# Substitutions in a Minibinder Against a Phosphorelay Intermediate Protein

The target was a phosphorelay intermediate protein from the fungal group Dikarya, possibly a single domain of it. Its binding site was a mostly helical surface that mixed hydrophobic, polar and acidic side chains.

Target sequence: MTTLESLPEDVIDIEVFGQLLEMDEEDEREFSQSLVWNYFEQAESTFASMDTALAEKNLQELSTLGHFLKGSSAAVGVIKVRDSCEAMQHYGKQFDADADSPIDEETALSKLTQRLSSVKEEYREAEKVLRTFFGA

Starting binder, 76 residues: EEERSERERRIKREFREAARELLRELREARRNNDDDNPEDLYVAGEVFKELIEYIRHYRRHGGDVDDFLEFLRRRQ

Backbone model:
Amino acid sequence: MTTLESLPEDVIDIEVFGQLLEMDEEDEREFSQSLVWNYFEQAESTFASMDTALAEKNLQELSTLGHFLKGSSAAVGVIKVRDSCEAMQHYGKQFDADADSPIDEETALSKLTQRLSSVKEEYREAEKVLRTFFGA
Amino acid sequence: EEERSERERRIKREFREAARELLRELREARRNNDDDNPEDLYVAGEVFKELIEYIRHYRRHGGDVDDFLEFLRRRQ
């Protein structure tokens, strides 16, 4: 059985994720696993919607989708996805938070295209870690 | 000490029941329609955000039963 402390801390916020585990019944993981599996479904549906919104060049939709998945990722403790969604939320508002500067639509779309590709990889990394933790 | 532990178990039980209800609504929203429909994702996202707010509220209040139960009532 994978222990909490064995999770990679650059992928999973152990303090946050541990708080979810505290809500389980004694000697069970059913509740926390249910939460995490619901997060997986939300993330995968969100990425599909982001693909559609990007193809339609719908920046506001991308910002909204990033905002919601950012919140869910933060609550589960999925650090890299949280950070990427926050960046995408700002790109959808034509702002580059790292550069602290506005960007034009063409640049925002380019950054969103690149970030959407990388966040899917970050998600697959976190998904593998969490599935291994729950033994599924 | 025993009363405190029993109170914490009760709060966690109430939280799990409330969270399961929200998760049930989320699954029904996904099942009832297009998985790629943005409106369904907005609903699902709001339900998950409320679940997260319940978790954060519980953490901030340290298991105080009255505060936690009042928080849940406002969400109903």

At the start, binder helix 1 ran across target M23, F31, L35 and N38, and its arginines paired with target E25, E30 and E41. Binder helix 2 lay against target T46, F68, A75 and their neighbours.

Structures and outcomes alike were computed, with each effect judged by how a structure prediction model scored the interface and nothing measured in a laboratory. Each trial was made from, and compared with, the best design so far, called the parent sequence.

## Trial 1: L26I

L26I greatly improved predicted binding and was carried forward. At this helix 1 position, leucine and isoleucine both only grazed target N38. Nearby, the backbone of binder L23 gained a hydrogen bond to target N38, and binder R30 settled against target Q42. The benefit may therefore have come indirectly, from how the helix was seated.

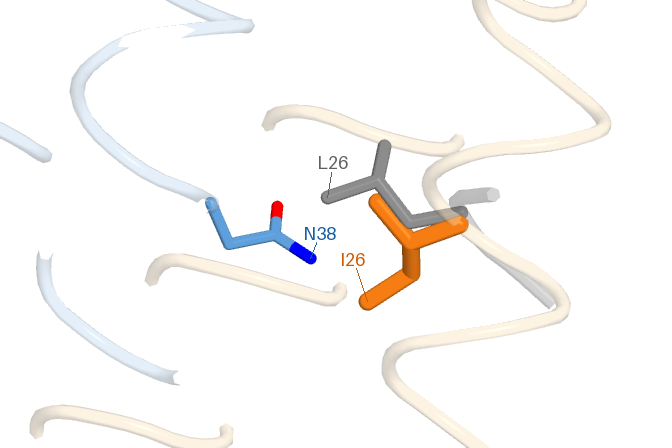
L26I beside target N38, with the old side chain in gray, the new one in orange and the target's residues in blue. Dashes in these pictures mark polar contacts in a single prediction; only those that persist from model to model count as bonds in the text.

## Trial 2: F48M + R59L + F68Y

F48M + R59L + F68Y was inferior by the score and was dropped. On helix 2, M48 kept target L35 and N38 but lost Y39. L59 exchanged a salt bridge with target E22 for broader packing across Q19, E22 and M23. On helix 3, the binder's own F68 had touched target M23, whereas tyrosine made no lasting contact. Any of these losses could have mattered.

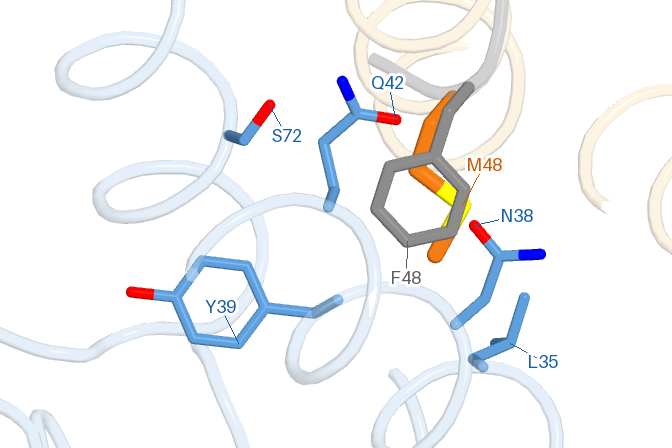
F48M among target L35, N38, Y39, Q42 and S72.

## Trial 3: I11V

I11V was predicted to weaken binding sharply, so the parent sequence stood. Neither side chain at this helix 1 position made steady contact with the target. Elsewhere, binder L23 lost its hydrogen bond to target N38 and binder R27 its salt bridge with target E41, although binder K49 gained packing against target F68. The contacts did not explain how removing a methylene group had such distant effects.

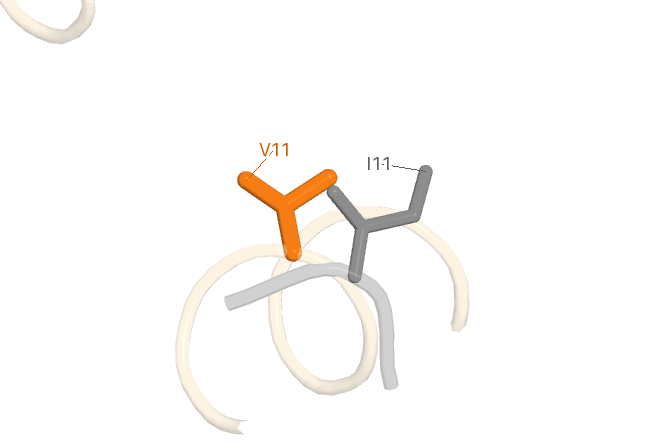
I11V, with the old binder laid onto the new pose and no target residue near enough to draw.

## Trial 4: R30L

With R30L, predicted binding improved, and the variant became the parent sequence. The helix 1 arginine had hydrogen-bonded to target N38 and formed a salt bridge with E41. Leucine gave these up but still rested on target E41 and Q42. In the adjoining binder loop, N33 gained a hydrogen bond to target S45 and D35 met target A48. Exposed polar interactions compete with water, so a better-seated loop plausibly outweighed their loss.

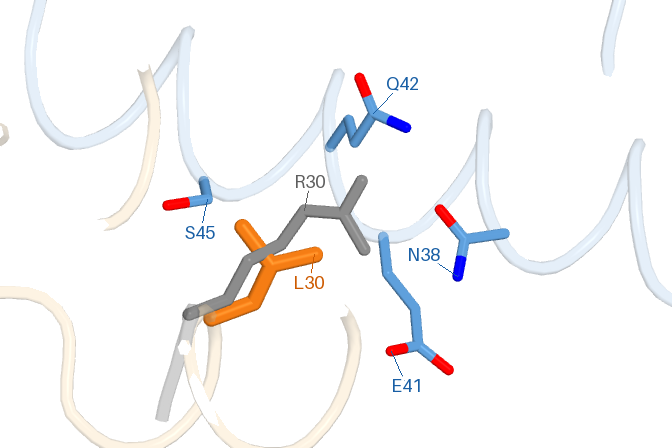
R30L with target N38, E41, Q42 and S45.

## Trial 5: E28R + D36G + L41I

E28R + D36G + L41I greatly reduced predicted binding and was discarded. Binder position 28, on helix 1, had no steady target contact in either form. G36 removed a negative charge near target E56, but glycine may also have loosened the loop, whose contacts with target S45, A48 and S49 largely vanished. On helix 2, I41 kept target S45 and F68 but lost T46. No single substitution could be blamed.

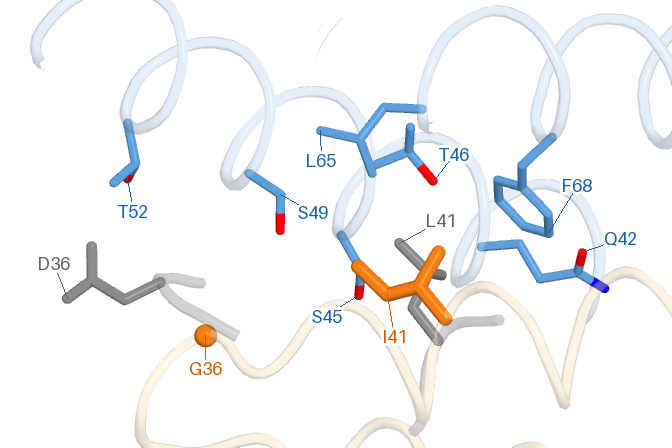
L41I and D36G with target residues including S45, T46, S49 and F68.

## Trial 6: Y42R

Y42R scored as inferior to the parent sequence and was not kept. The helix 2 tyrosine had hydrogen-bonded to target E61 while lying against T64, L65 and F68. Arginine only brushed target T64 and F68 and formed no salt bridge with E61. This patch apparently suited a hydroxyl-bearing ring better than a flexible, charged chain.

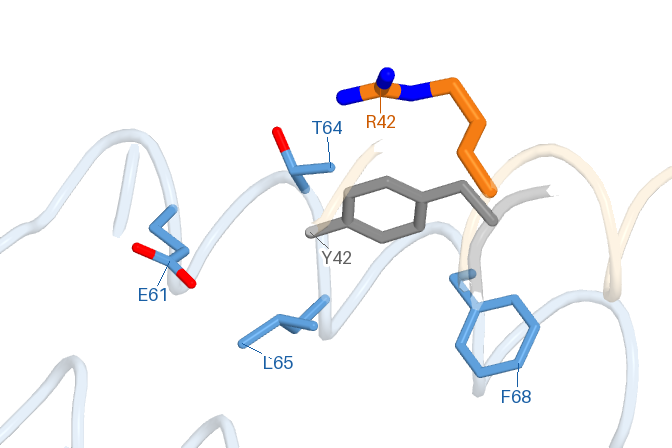
Y42R with target E61, T64, L65 and F68.

## Trial 7: R59L

R59L alone left predicted binding essentially unchanged and was not adopted. On helix 2, arginine had touched target Q19, and leucine reached E22 as well, to no evident benefit. This cast suspicion on the other substitutions of trial 2, though only tentatively, because R59 had since lost its salt bridge with target E22.

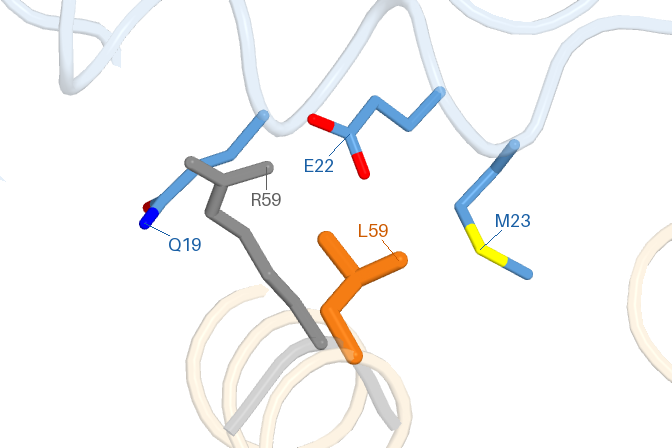
R59L near target Q19, E22 and M23.

## Trial 8: R16E

Predicted binding was much reduced by R16E, and arginine stayed. From helix 1, R16 had hydrogen-bonded to the backbone of target M23 and lain against E25 and F31. Glutamate retained the F31 contact, but it could not donate that bond and placed a negative charge beside target E25. The missing donor and the repulsion probably both contributed.

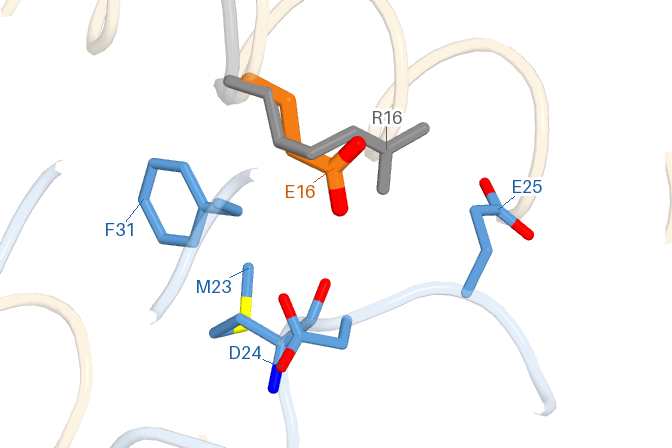
R16E with target M23, D24, E25 and F31.

## Trial 9: L41W

L41W was far inferior by the score and was rejected. Tryptophan kept leucine's contacts with target T46 and F68 but traded S45 for L65. Meanwhile, binder N33 and D35 lost their hold on target S45 and A48. The bulky indole may have kept the neighbouring loop from settling onto the target.

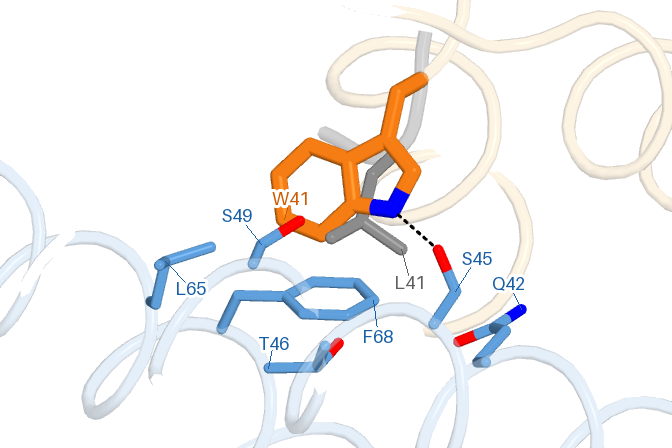
L41W with target residues including S45, T46, L65 and F68.

## Trial 10: R16W

R16W was predicted to weaken binding severely and was set aside. Tryptophan lay against target D24, E25 and F31, but the hydrogen bond to the M23 backbone disappeared, as did the bond from binder K12 to the target E22 backbone. Together with R16E, this suggested that packing could not replace arginine's positive charge and hydrogen bonding.

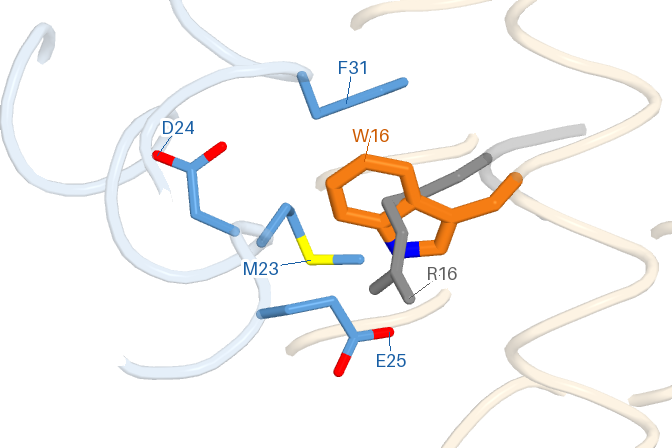
R16W with target M23, D24, E25 and F31.

## Trial 11: R27S + G45A + R59L

R27S + G45A + R59L was superior by the score, and all three entered the parent sequence. On helix 1, R27 had simply leaned on target E41, whereas serine hydrogen-bonded to both N38 and E41. On helix 2, A45 set a methyl group against target F68, which glycine had scarcely reached; alanine also generally stabilizes helices. L59 spread across target Q19, E22 and M23, and binder N33 and D35 gained hydrogen bonds to target S49. Since R59L alone had been neutral, the gain probably involved S27, A45 or the combination.

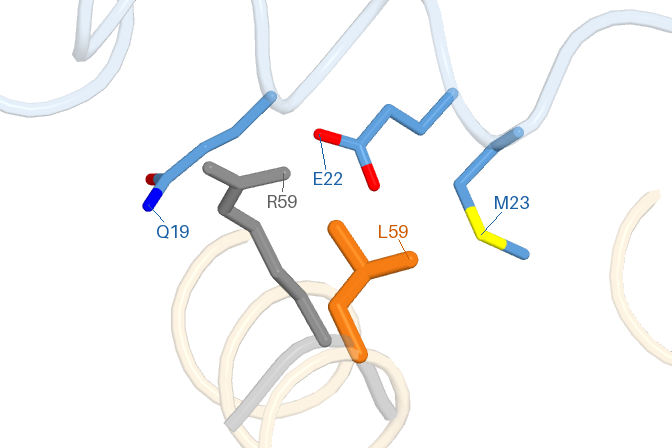
R59L alongside target Q19, E22 and M23.

## Trial 12: V43R

V43R made no appreciable difference to predicted binding and was not retained. Neither valine nor arginine engaged the target steadily from this helix 2 position, which probably explained why so large a change in size and charge was tolerated.

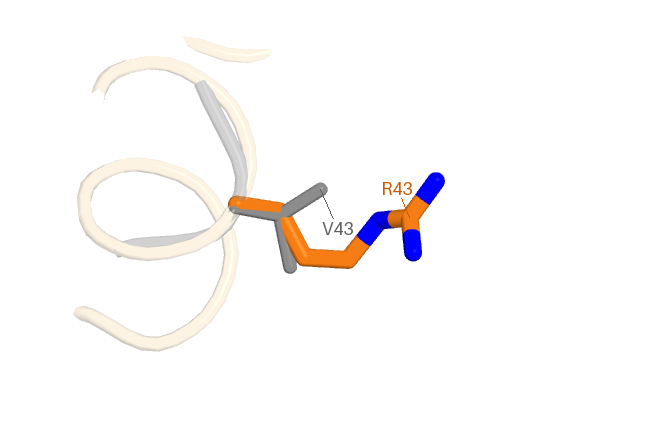
V43R, with no target residue close enough to draw.

## Trial 13: D35H + L41S + I52L

D35H + L41S + I52L reduced predicted binding, leaving the parent sequence in place. In the loop, H35 lost aspartate's packing against target A48 and S49 and its hydrogen bond to S49. Binder N33 also lost its bonds to target S45 and S49. The small S41 left target T46 and hardly reached S45. On helix 2, L52 added target L35 and V76 to isoleucine's contacts with L20 and A75. The losses around the loop seemed the likelier cause.

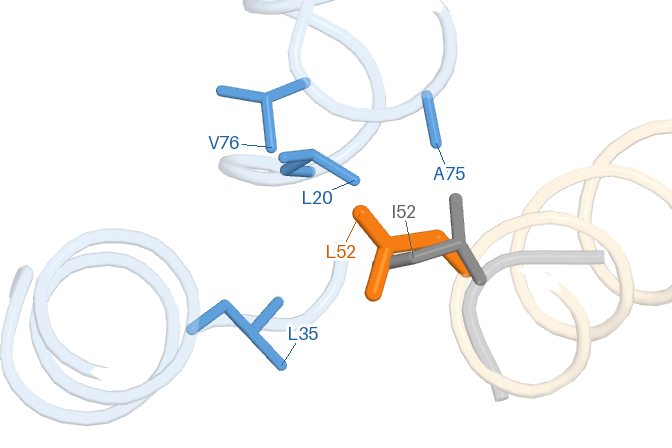
I52L among target L20, L35, A75 and V76.

## Trial 14: R20K

R20K scored about level with the parent sequence, which was kept. Both side chains reached target F31 from helix 1, and lysine added a salt bridge with target E30. That pairing apparently contributed little, as is common for charges exposed to water.

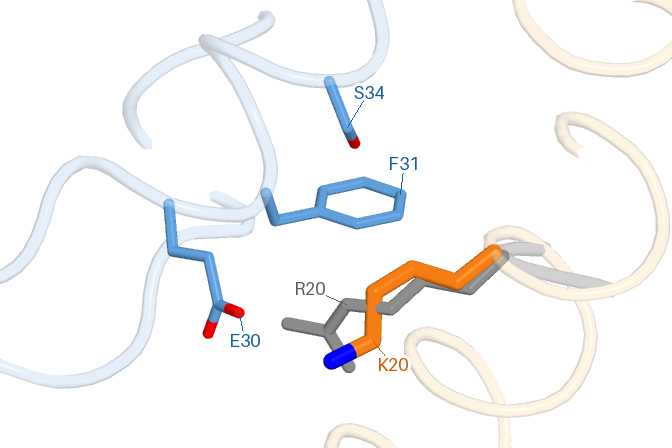
R20K with target E30, F31 and S34.

## Trial 15: L23F

L23F caused a large reduction in predicted binding and was dropped. On helix 1, leucine had fitted against target S34, L35 and N38, with its backbone hydrogen-bonded to N38. Phenylalanine lost the S34 contact and that bond, and binder I26 and S27 lost their interactions with target N38 too. The ring was probably too bulky to let the helix sit closely.

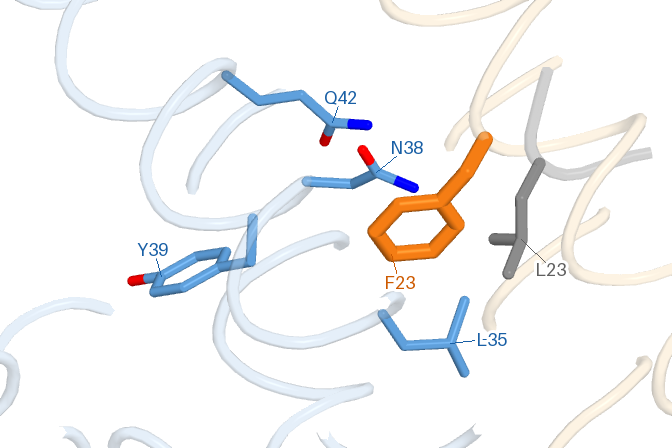
L23F with target L35, N38, Y39 and Q42, the old binder laid onto the new pose.

## Trial 16: R20N + L41I + L51I

Predicted binding was about unchanged by R20N + L41I + L51I, and none was carried forward. N20 kept target F31 and hydrogen-bonded to S34. I41 kept target S45 and T46 and added L65, while I51, like leucine, only skimmed target L35. Hydrogen bonds from binder S27, N33 and D35 to target N38, S45 and S49, respectively, were lost, perhaps cancelling the gains. Isoleucine at 41 was thus tolerable in this setting and need not have caused the decline in trial 5.

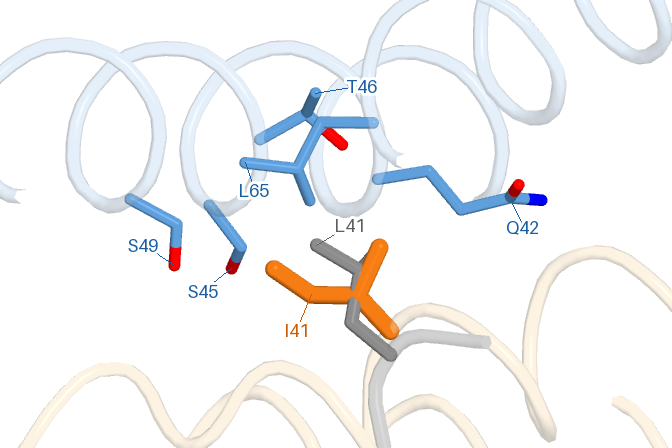
L41I with target Q42, S45, T46, S49 and L65.

## Trial 17: I52L

On its own, I52L was roughly neutral by the score, and isoleucine stayed. Leucine again reached target L35 and V76 in addition to L20 and A75, so wider contact did not guarantee stronger predicted binding. The result pointed to D35H, L41S or both as the source of the reduction in trial 13.

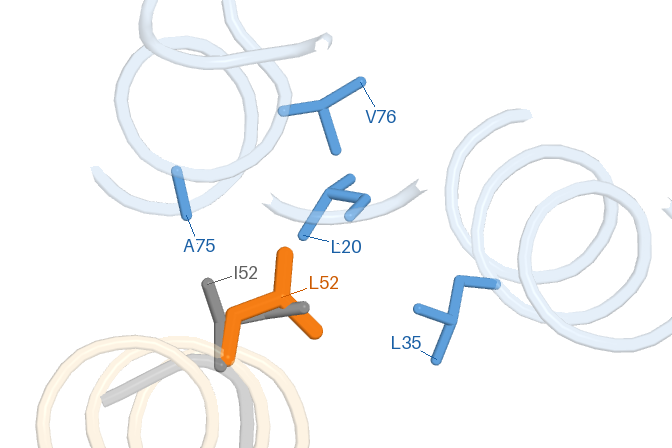
I52L with target L20, L35, A75 and V76.

## Trial 18: E46S

E46S left predicted binding much as it was and was not adopted. Glutamate on helix 2 had rested against target F68, which the shorter serine only grazed, and binder F48 lost contact with target Y39. Neither contact appeared essential in this setting.

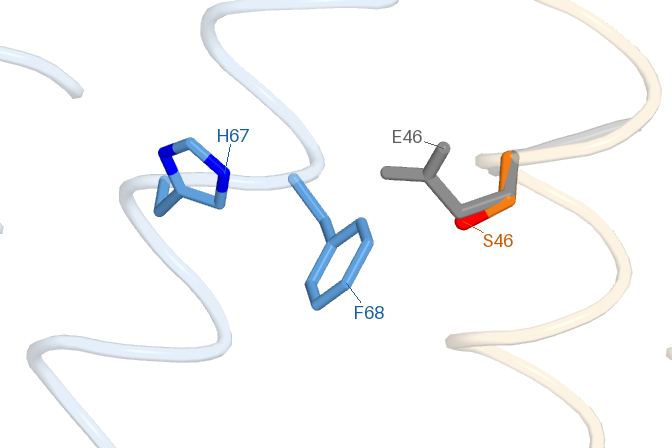
E46S beside target H67 and F68.

## The resulting design: L26I + R27S + R30L + G45A + R59L

The best design came from trial 11 and included the substitutions kept in trials 1 and 4. It was far superior to the starting binder by the score, and its interface was predicted with confidence.

Final sequence: EEERSERERRIKREFREAARELLREISEALRNNDDDNPEDLYVAAEVFKELIEYIRHYLRHGGDVDDFLEFLRRRQ

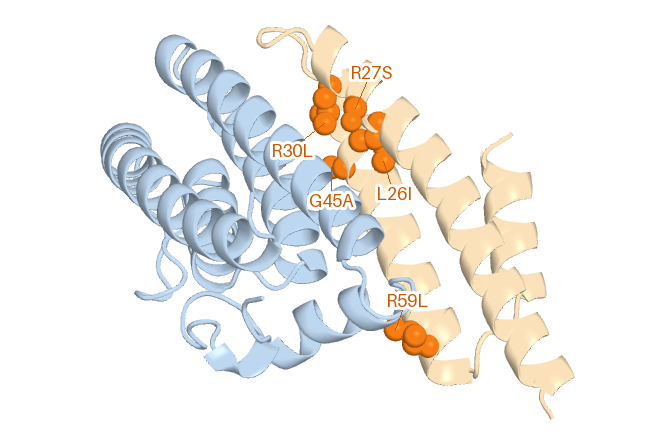
The whole final complex, with the target in pale blue, the binder in pale orange and side chains that differ from the start as orange spheres.

## What this target wanted from a binder

On binder helix 1, the predictions favored arginine at 16, bonding to the target M23 backbone beside acidic E25, and leucine at 23, fitting against target S34, L35 and N38. Isoleucine was preferred to leucine at 26, and leucine to arginine at 30. Binder F15 and A19 also covered target F31 but were never varied.

On helix 2, the predictions favored a medium-sized aliphatic residue at 41, against target S45 and T46, and tyrosine at 42, spanning target E61, T64 and F68. Either isoleucine or leucine served at 52. Support for binder F48, for the small S27 and A45, and for the loop's D35 came only from combined substitutions. Binder positions 20, 43, 46 and 59 tolerated the alternatives tried.

The predictions argued against acidic or aromatic replacements at binder position 16, large rings at 23 or 41, arginine at 42 and, for unclear reasons, valine at 11. Many inferior variants lost hydrogen bonds to target N38 or S45, so the predictions seemed to favor keeping helix 1 and its loop seated along that target helix over adding bulk or exposed salt bridges.